# Substitutions in a minibinder against a bacterial cyclic nucleotide-binding domain

The binder covered a surface made of two adjoining patches: a set of largely hydrophobic strands edged with charged residues, and a helical region with exposed aromatic side chains. This surface belonged to a cyclic nucleotide-binding domain-containing protein from a Deltaproteobacteria bacterium.

Target sequence: MNRPDPFESYRAELSRSVMDSLSGIPIFAALSDEELSEVAGFMNMVDVMQGDVVFLEGERGDYVCFVAEGLLEVSKKAGDSDRRAVITTLSPGHSIGEMALIDEAPRSATVVALADTRMVALTRQAFEGLIKKDPMIGIKLMKGISRLLSSNLRKTSSQLAETMLPVC

Starting minibinder, 84 residues: MPRRVSVTPREFARYIREMERAEERLEAAEDEDERVAVFEEFFDFAEARGVKENAVTFYDQAAELYLSDEIAEAFEEFIAEALR

Backbone model:
């Protein structure tokens, strides 16, 4: 860089514990520590208190969340009833909503905090800006997202096969 | 050392809407003076809510698309001094 960065002191760092949580996320697996730090500069911290909603099924999906501390519950409406089915929980190192980086589909599930939770969020707009600024990091992130989606598809296919087969 | 300031999900949703509004204004702007004003107003929004560091994030993602290097350098110096 040929000039000083006057915003360097305002590009506040994430805490070590948050950065440690991010480094274990599969989407970031191909990034060096320096590259991950650069990506973190495009993220926002989001805190949600126990019992509060992160987002509701059907809302616009425009960011991905990465859990740094705490615990989230993922649920969906069961059929046409008001009952809710818990799909899974998310702990530090897990992500939710990565499809928002790829398309504009509505949220497919409701996410609520089971404990006070700290997340780091990446918007689609920030992701696009990061790709333009550093395309090599962009390629690595797209490969990580593809690997995650491939893994989720294999898991869903296996679960479907199990439910279609008789249980002994 | 300053740390990244956090927001609630509701505040973050508002931040996203304000970013989108800012981007729409940047696209519609006829000159760089208007584009600088958009960034200034977004920094004011963020400072009023105590999340000025998050506005640097938006600047980093958008400035290269809408500001010449010369104007960006002048704006960065102005804003950095205002944030002291």
């Amino acid at each position: 860089m040929n000039r000083p960065d006057p915003f360097e002191s305002y590009r506040a760092e994430l805490s070590r514990s948050v950065m440690d949580s991010l480094s274990g996320i599969p989407i970031f697996a191909a990034l060096s520590d320096e590259e991950l730090s650069e990506v973190a500069g495009f993220m926002n911290m989001v805190d949600v208190m126990q019992g509060d909603v992160v987002f509701l099924e059907g809302e616009r999906g425009d960011y991905v969340c990465f859990v740094a501390e705490g615990l989230l519950e993922v649920s969906k409406k069961a059929g046409d009833s008001d009952r809710r089915a818990v799909i899974t929980t998310l702990s530090p190192g897990h992500s939710i909503g990565e499809m928002a980086l790829i398309d504009e589909a509505p949220r497919s599930a409701t996410v609520v905090a089971l404990a006070d939770t700290r997340m780091v969020a990446l918007t689609r707009q920030a992701f696009e800006g990061l790709i333009k600024k550093d395309p090599m990091i962009g390629i690595k992130l797209m490969k990580g997202i593809s690997r995650l989606l491939s893994s989720n598809l294999r898991k869903t296919s296996s679960q479907l096969a199990e439910t279609m087969l008789p249980v002994c | 050392m300053p740390r990244r300031v956090s927001v609630t999900p509701r505040e973050f949703a508002r931040y996203i809407r304000e970013m989108e509004r800012a981007e729409e204004r940047l696209e519609a702007a006829e000159d760089e003076d208007e584009r600088v004003a958009v960034f200034e107003e977004f920094f004011d929004f963020a400072e009023a809510r105590g999340v000025k560091e998050n506005a640097v994030t938006f600047y980093d993602q958008a400035a290269e698309l809408y500001l010449s290097d010369e104007i960006a350098e002048a704006f960065e110096e102005f804003i950095a001094e205002a944030l002291r």

The binder's N-terminal loop paired with the backbone of target Met45 and Asp47, and its helix 1 lay over target Val46, Tyr63 and Thr123. Helices 3 and 4 gathered around target Phe7 and Tyr10.

All structures, gains, losses and neutral effects described here were estimated by computation, not measured. Each mutant was built from and compared with the template, meaning the best design up to that point. Substitutions always refer to binder residues.

## Met19Lys and Ile79Leu

Met19Lys with Ile79Leu was predicted to diminish binding sharply. Met19 in helix 1 had only grazed target Thr123, while Ile79 in helix 4 had rested on target Phe7. The mutant could not be placed reliably on the target, so the effects of the new charge and the altered branching could not be separated.

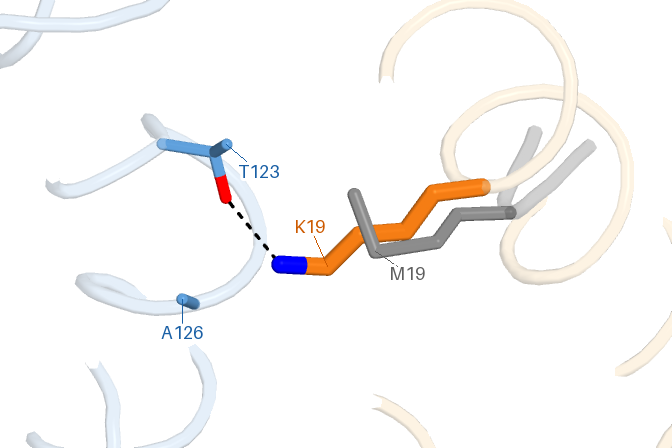
Met19Lys is shown with the old side chain in gray, the new one in orange, and target Thr123 and Ala126 in blue. The close-ups each come from a single predicted structure, whose polar contacts are dashed; the discussion ignores those that don't recur across predictions.

## Lys52Met and Asn54Ser

Predicted binding was essentially unchanged by Lys52Met and Asn54Ser in helix 3. Ser54 turned a marginal contact with target Asn44 into a hydrogen bond, while Met52 gave up the lysine's light touch on target Tyr10. Losses elsewhere, including binder Leu83's backbone hydrogen bond to that tyrosine, may have offset the new bond. The template was retained.

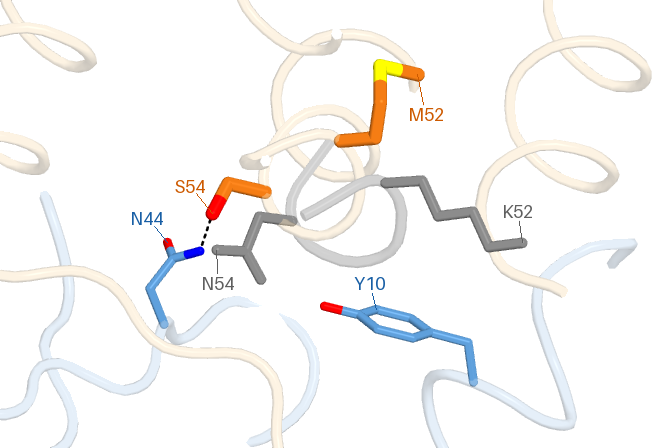
Asn54Ser and Lys52Met appear with target Tyr10 and Asn44.

## Phe12Ser, Thr57Gln and Ile79Val

Phe12Ser, Thr57Gln and Ile79Val gave a large predicted loss. Phe12 in helix 1 had nestled among target Asn44, Val46, Tyr63, Ala121 and Thr123, while Thr57 had met target Phe42 and Ile79 target Phe7. No dependable complex emerged. Serine probably left the phenylalanine's site unfilled, although the other substitutions may have contributed.

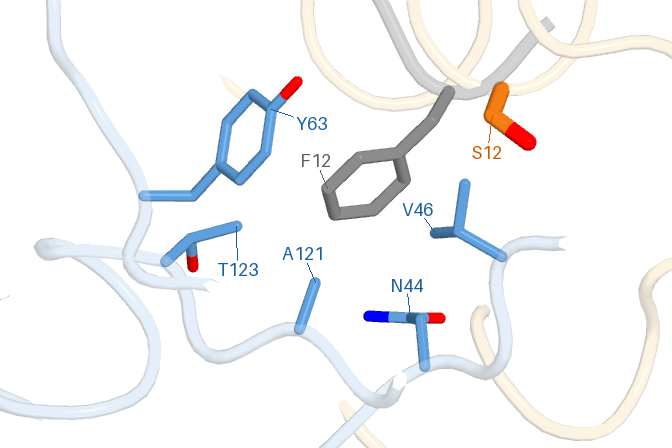
Phe12Ser, overlaid on the template's pose, sits among target Asn44, Val46, Tyr63, Ala121 and Thr123.

## Ser6Leu and Met19Ser

Ser6Leu with Met19Ser left predicted binding about level, and neither was kept. In the N-terminal loop, leucine still touched target Asp47 but lost the serine's hydrogen bond to it and its contact with target Met45. Binder Val7 also lost its backbone pairing with target Met45. New hydrogen bonds from Ser19 to target Gln125 possibly compensated.

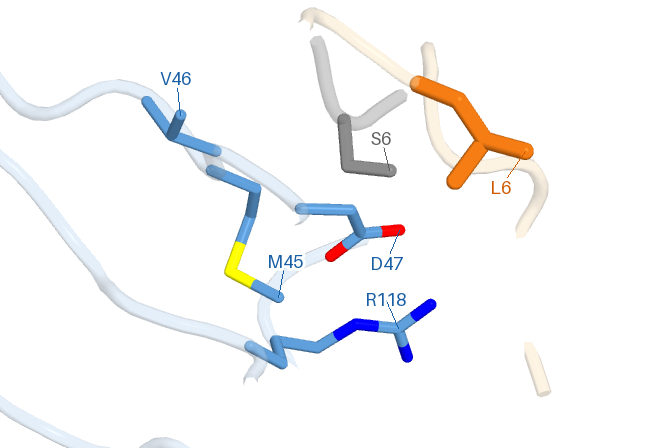
Ser6Leu is drawn beside target Met45, Val46, Asp47 and Arg118.

## Arg4Gln, Thr8Ile and Ile16Thr

Together, Arg4Gln, Thr8Ile and Ile16Thr were expected to hurt binding badly. Arg4 had hydrogen-bonded to the backbone of target Ala12 and Met43, Thr8 had made little contact, and Ile16 had leaned on target Asp62, Tyr63 and Thr123. A smaller, polar threonine may have covered that last patch poorly, but the mutant's position was too uncertain to tell.

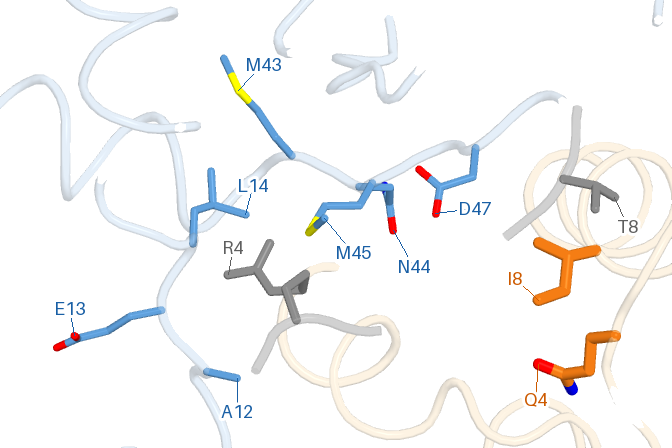
Arg4Gln and Thr8Ile are overlaid on the template's pose near target Ala12, Leu14, Met43, Met45 and Asp47.

## Val56Asp, Gln61Trp and Glu76Trp

Predicted binding was reduced by Val56Asp, Gln61Trp and Glu76Trp. Val56 and Glu76 had both touched target Phe7, with Glu76 also forming a salt bridge to target Arg3. Gln61 had fitted against target Phe42, Gln125 and Ala126. Without a trustworthy model, a charge beside the aromatic ring, added bulk and the missing salt bridge all remained possible causes.

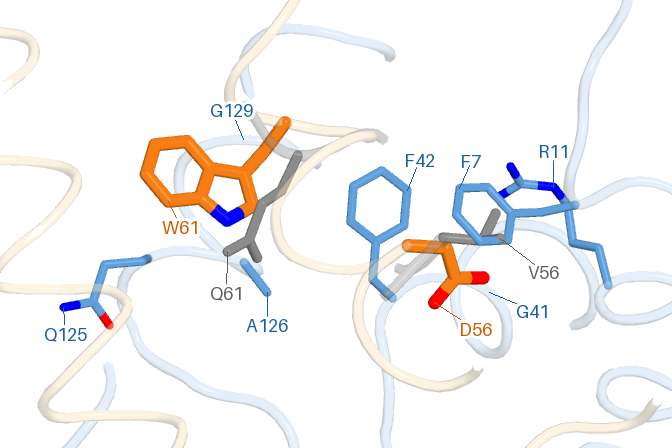
Gln61Trp and Val56Asp are shown with target residues including Phe7, Phe42, Gln125 and Ala126.

## Pro9Ala and Glu77Gln

A large predicted loss followed Pro9Ala and Glu77Gln. Pro9 in helix 1 had contacted target Val46, Val48 and Val54, whereas Glu77 had no lasting partner on the target. Alanine may have been too small for this valine cluster, though the substitutions were not separated and the mutant had no well-defined placement.

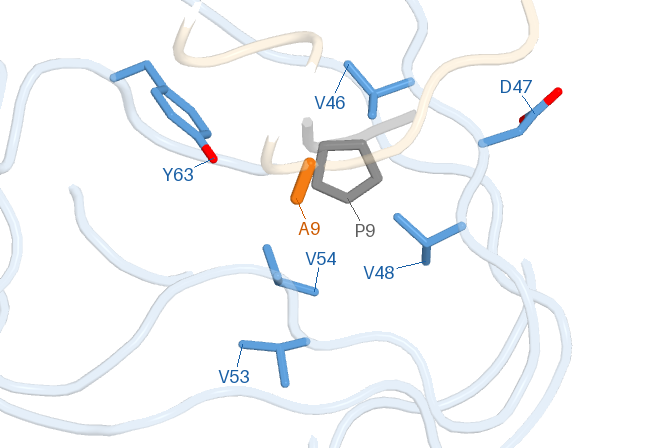
Pro9Ala faces target Val46, Val48 and Val54.

## Arg4Tyr

Arg4Tyr alone was predicted to diminish binding. Besides its hydrogen bonds to the target backbone, this loop arginine had lain along target Leu14 and Met45. A rigid ring may have fitted poorly where a flexible chain had run, but the tyrosine's contacts could not be established.

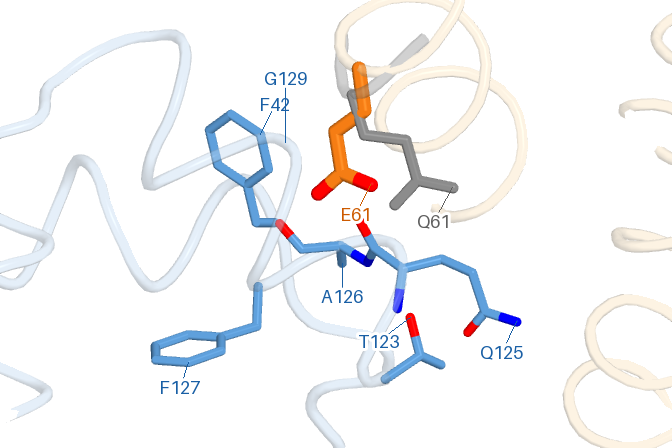
Gln61Glu, from the mutant described next, is overlaid on the template's pose near target Phe42, Gln125 and Ala126.



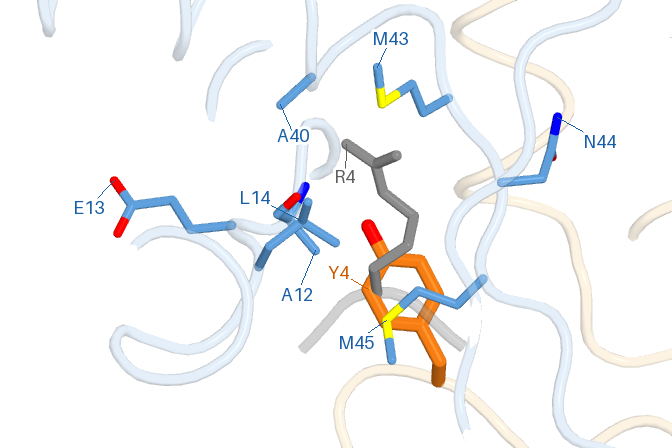
Arg4Tyr is overlaid on the template's pose near target Ala12, Leu14, Met43 and Met45.

## Glu20Pro and Gln61Glu

Glu20Pro with Gln61Glu, tried just before Arg4Tyr, greatly reduced predicted binding. Glu20 had formed a salt bridge with target Arg60. Proline removed that charge and may have distorted helix 1, while Glu61 introduced a charge where glutamine had met target Phe42. No reliable arrangement was found to distinguish these effects.

## Pro2Ser and Arg3Glu

Pro2Ser and Arg3Glu made little difference to predicted binding. Position 2 only brushed target Glu13 before and after. Binder Arg3 had been near the like-charged target Arg118, and glutamate removed that pairing without finding a steady partner. The template stayed as it was.

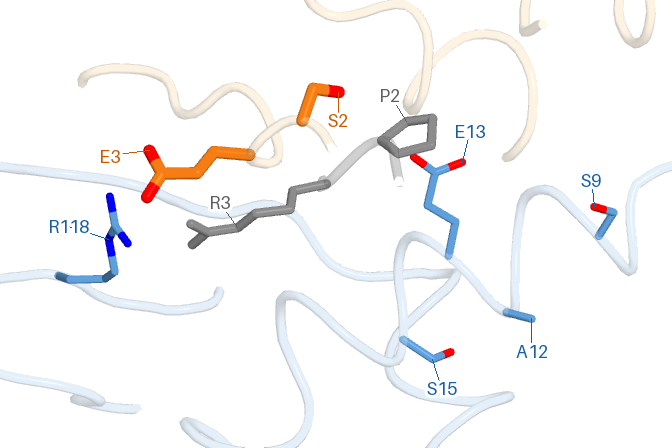
Arg3Glu and Pro2Ser appear with target Ala12, Glu13 and Arg118.

## Tyr15Phe, Glu20Pro and Gln61Met

Tyr15Phe, Glu20Pro and Gln61Met were expected to hurt binding severely. Tyr15 had made no stable target contact, and the mutant's placement was unresolved. The recurrence of Glu20Pro suggested that helix 1 or its bridge to target Arg60 mattered, but both proline mutants had also replaced Gln61.

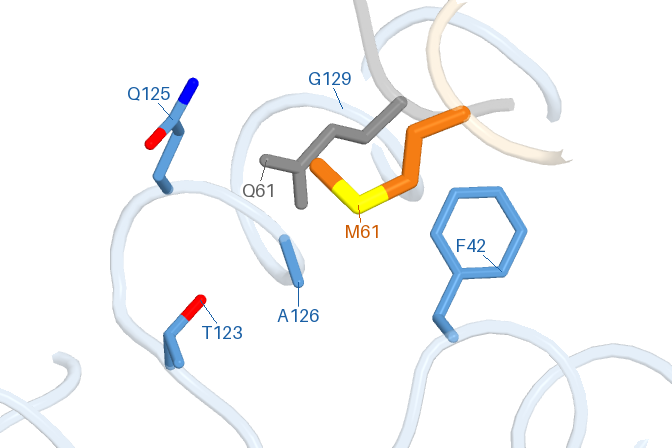
Gln61Met is drawn near target Phe42, Gln125 and Ala126.

## Glu53Leu and Tyr59Phe

Glu53Leu with Tyr59Phe produced a predicted loss. These helix 3 positions had rested on target Tyr10 and Phe7, respectively. Both substitutions removed polar groups, but with no credible model of the complex, the contacts did not explain the result.

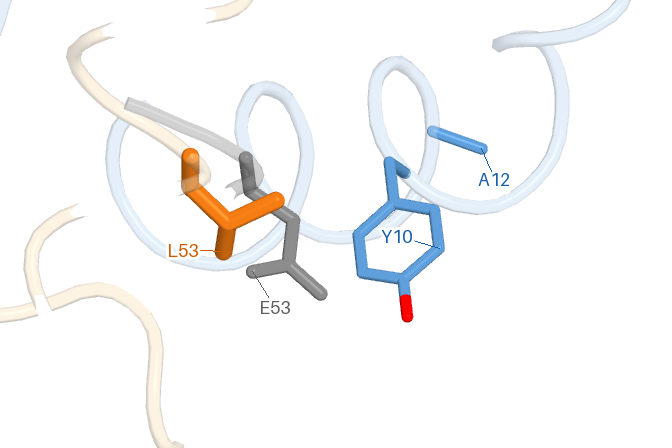
Glu53Leu is shown beside target Tyr10 and Ala12.

## Asp60Asn and Arg84Trp

Asp60Asn and Arg84Trp were predicted to boost binding, and this mutant became the template. In helix 3, Asn60 exchanged a salt bridge with target Arg11 for a hydrogen bond, and also bonded to the backbone of target Gly41. An amide can donate hydrogen bonds as well as accept them, which may have suited this site. At the C-terminus, Trp84 settled on target Pro6 in place of a backbone hydrogen bond to target Tyr10. Either substitution could have supplied the gain.

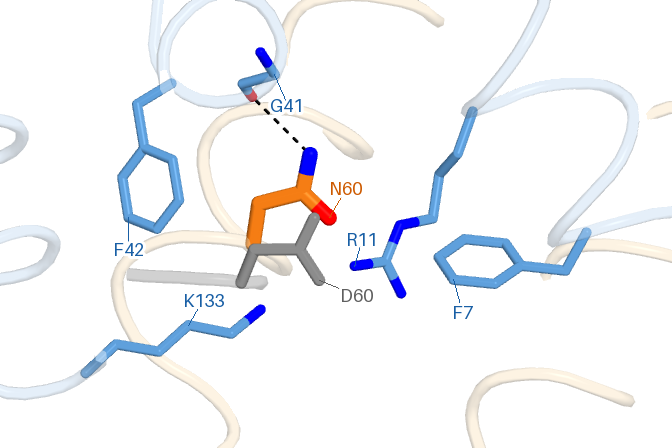
Asp60Asn appears with target Arg11, Gly41 and Phe42.

## Val5Glu, Pro9Leu and Asn54Leu

Predicted binding was improved by Val5Glu, Pro9Leu and Asn54Leu, and all three were carried forward. Leu9 kept contact with target Val46 and Val48 and added a backbone hydrogen bond with target Asp47, plausibly through the amide hydrogen that proline lacks. Leu54 lay more fully against target Asn44, while Glu5 gave up the valine's contact with target Leu14. Their individual contributions were unknown.

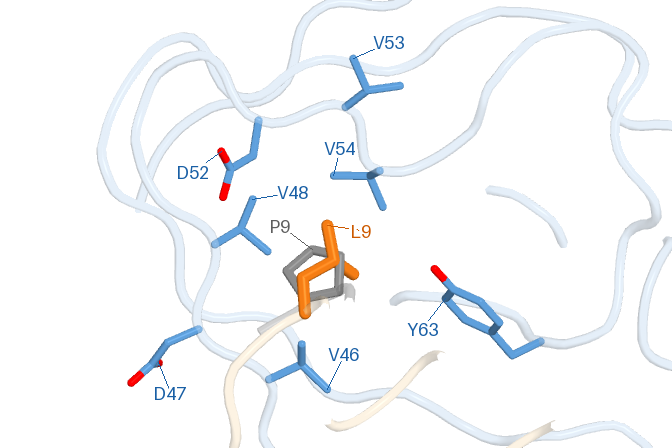
Pro9Leu is drawn against target Val46, Asp47, Val48 and Val54.

## Arg4Met, Phe12Met and Leu54Phe

Arg4Met, Phe12Met and Leu54Phe brought a large predicted loss. Met4 held none of the arginine's contacts, while Phe54 still met target Asn44. Met12 reached target Tyr63 and Ala121 but no longer Asn44 or Val46, and binder Leu9 lost its backbone bond to target Asp47. As with Phe12Ser, poorer filling of the aromatic ring's site was a plausible but unisolated cause.

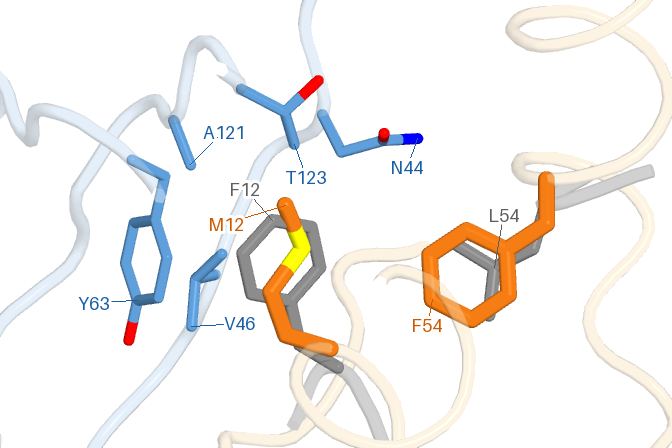
Phe12Met and Leu54Phe are shown among target Asn44, Val46, Tyr63, Ala121 and Thr123.

## Arg4Glu

Arg4Glu left predicted binding about unchanged and was not adopted. In this template, the arginine had touched target Tyr10 and Glu13 and bonded to the backbone of target Ala40 and Met43. Glutamate merely skimmed target Tyr10. Those contacts therefore seemed dispensable here, and the earlier Arg4Tyr loss may have reflected the ring's shape or the different template.

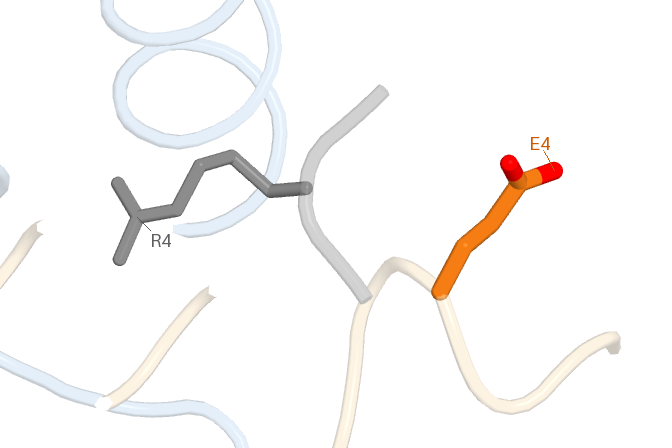
Arg4Glu is shown with the old binder overlaid on the new pose and no target residue near enough to draw.

## Glu5Leu and Leu54Thr

The predicted effect of Glu5Leu with Leu54Thr was neutral, so the template stood. Leu5 gained packing against target Tyr10, Glu13 and Leu14, whereas the smaller Thr54 scarcely reached target Asn44. The two effects may have cancelled, or both may have been minor.

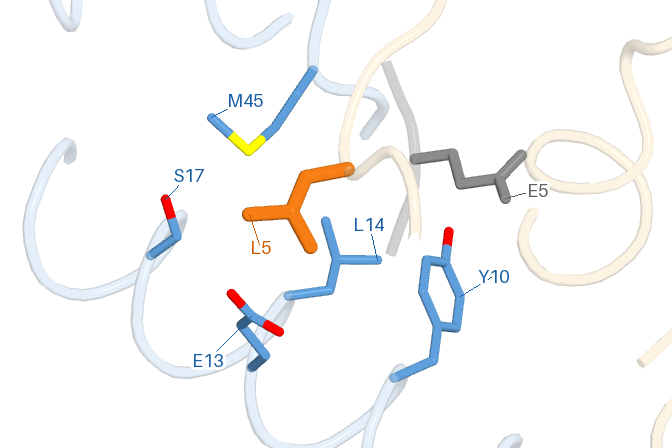
Glu5Leu appears beside target Tyr10, Glu13 and Leu14.

## Glu53Gln

Glu53Gln was expected to help binding and was kept. The glutamate had touched and hydrogen-bonded to target Tyr10, whereas glutamine lay against target Leu14. Target Phe7 gained contact with binder Phe43 and lost it with binder Val56. A neutral but still polar side chain may have suited this spot, since leucine had been part of an earlier predicted loss.

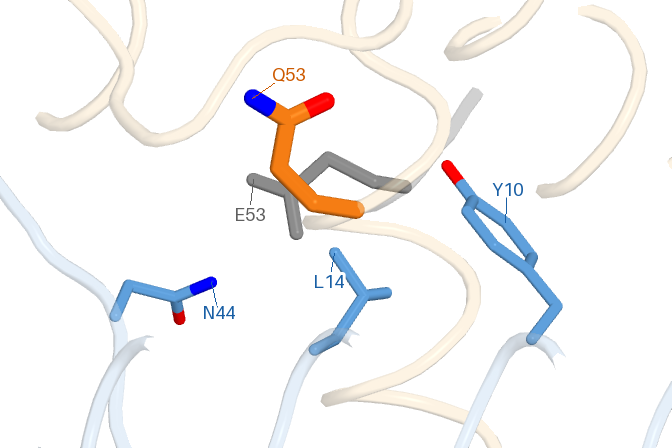
Glu53Gln is drawn with target Tyr10, Leu14 and Asn44.

## The final design

The Glu53Gln mutant was the best overall, with a large predicted gain over the start. It carried Val5Glu, Pro9Leu, Glu53Gln, Asn54Leu, Asp60Asn and Arg84Trp, and its interface was modelled with confidence.

Final sequence: MPRRESVTLREFARYIREMERAEERLEAAEDEDERVAVFEEFFDFAEARGVKQLAVTFYNQAAELYLSDEIAEAFEEFIAEALW

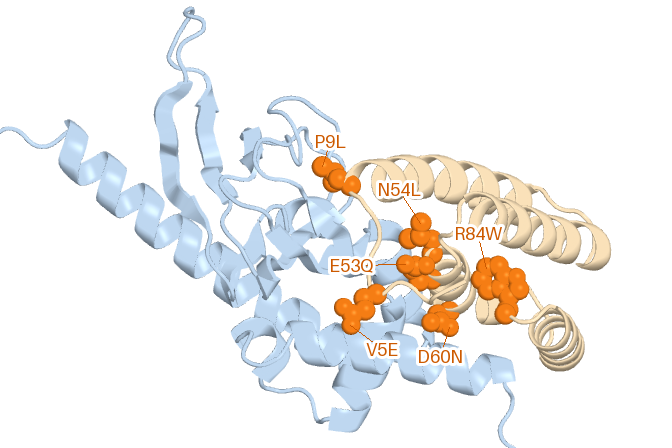
The whole final complex has the target in pale blue, the binder in pale orange, and side chains that differ from the start as orange spheres.

## What the predictions favored

Along the target's strands, the predictions favored backbone pairing through binder Val7 and Leu9, backed by hydrophobic side chains: leucine at 9, an aromatic ring at 12 and isoleucine at 16. Binder Glu20 supplied an acidic partner for target Arg60.

On the helical patch, they favored neutral amides at binder positions 53 and 60, with the clearest evidence for Gln53. Binder Tyr59 and Ile79 covered target Phe7, Val56 added nonpolar packing nearby, and binder Thr57 and Gln61 met target Phe42. Binder positions 2, 3, 5 and 54 appeared more forgiving.

The changes to avoid were smaller side chains at binder positions 9, 12 and 16, proline at 20, a charge at 56, and replacements of Gln61 or Ile79, although each was seen only in combination. Tyrosine at position 4 was the one substitution predicted to hurt on its own.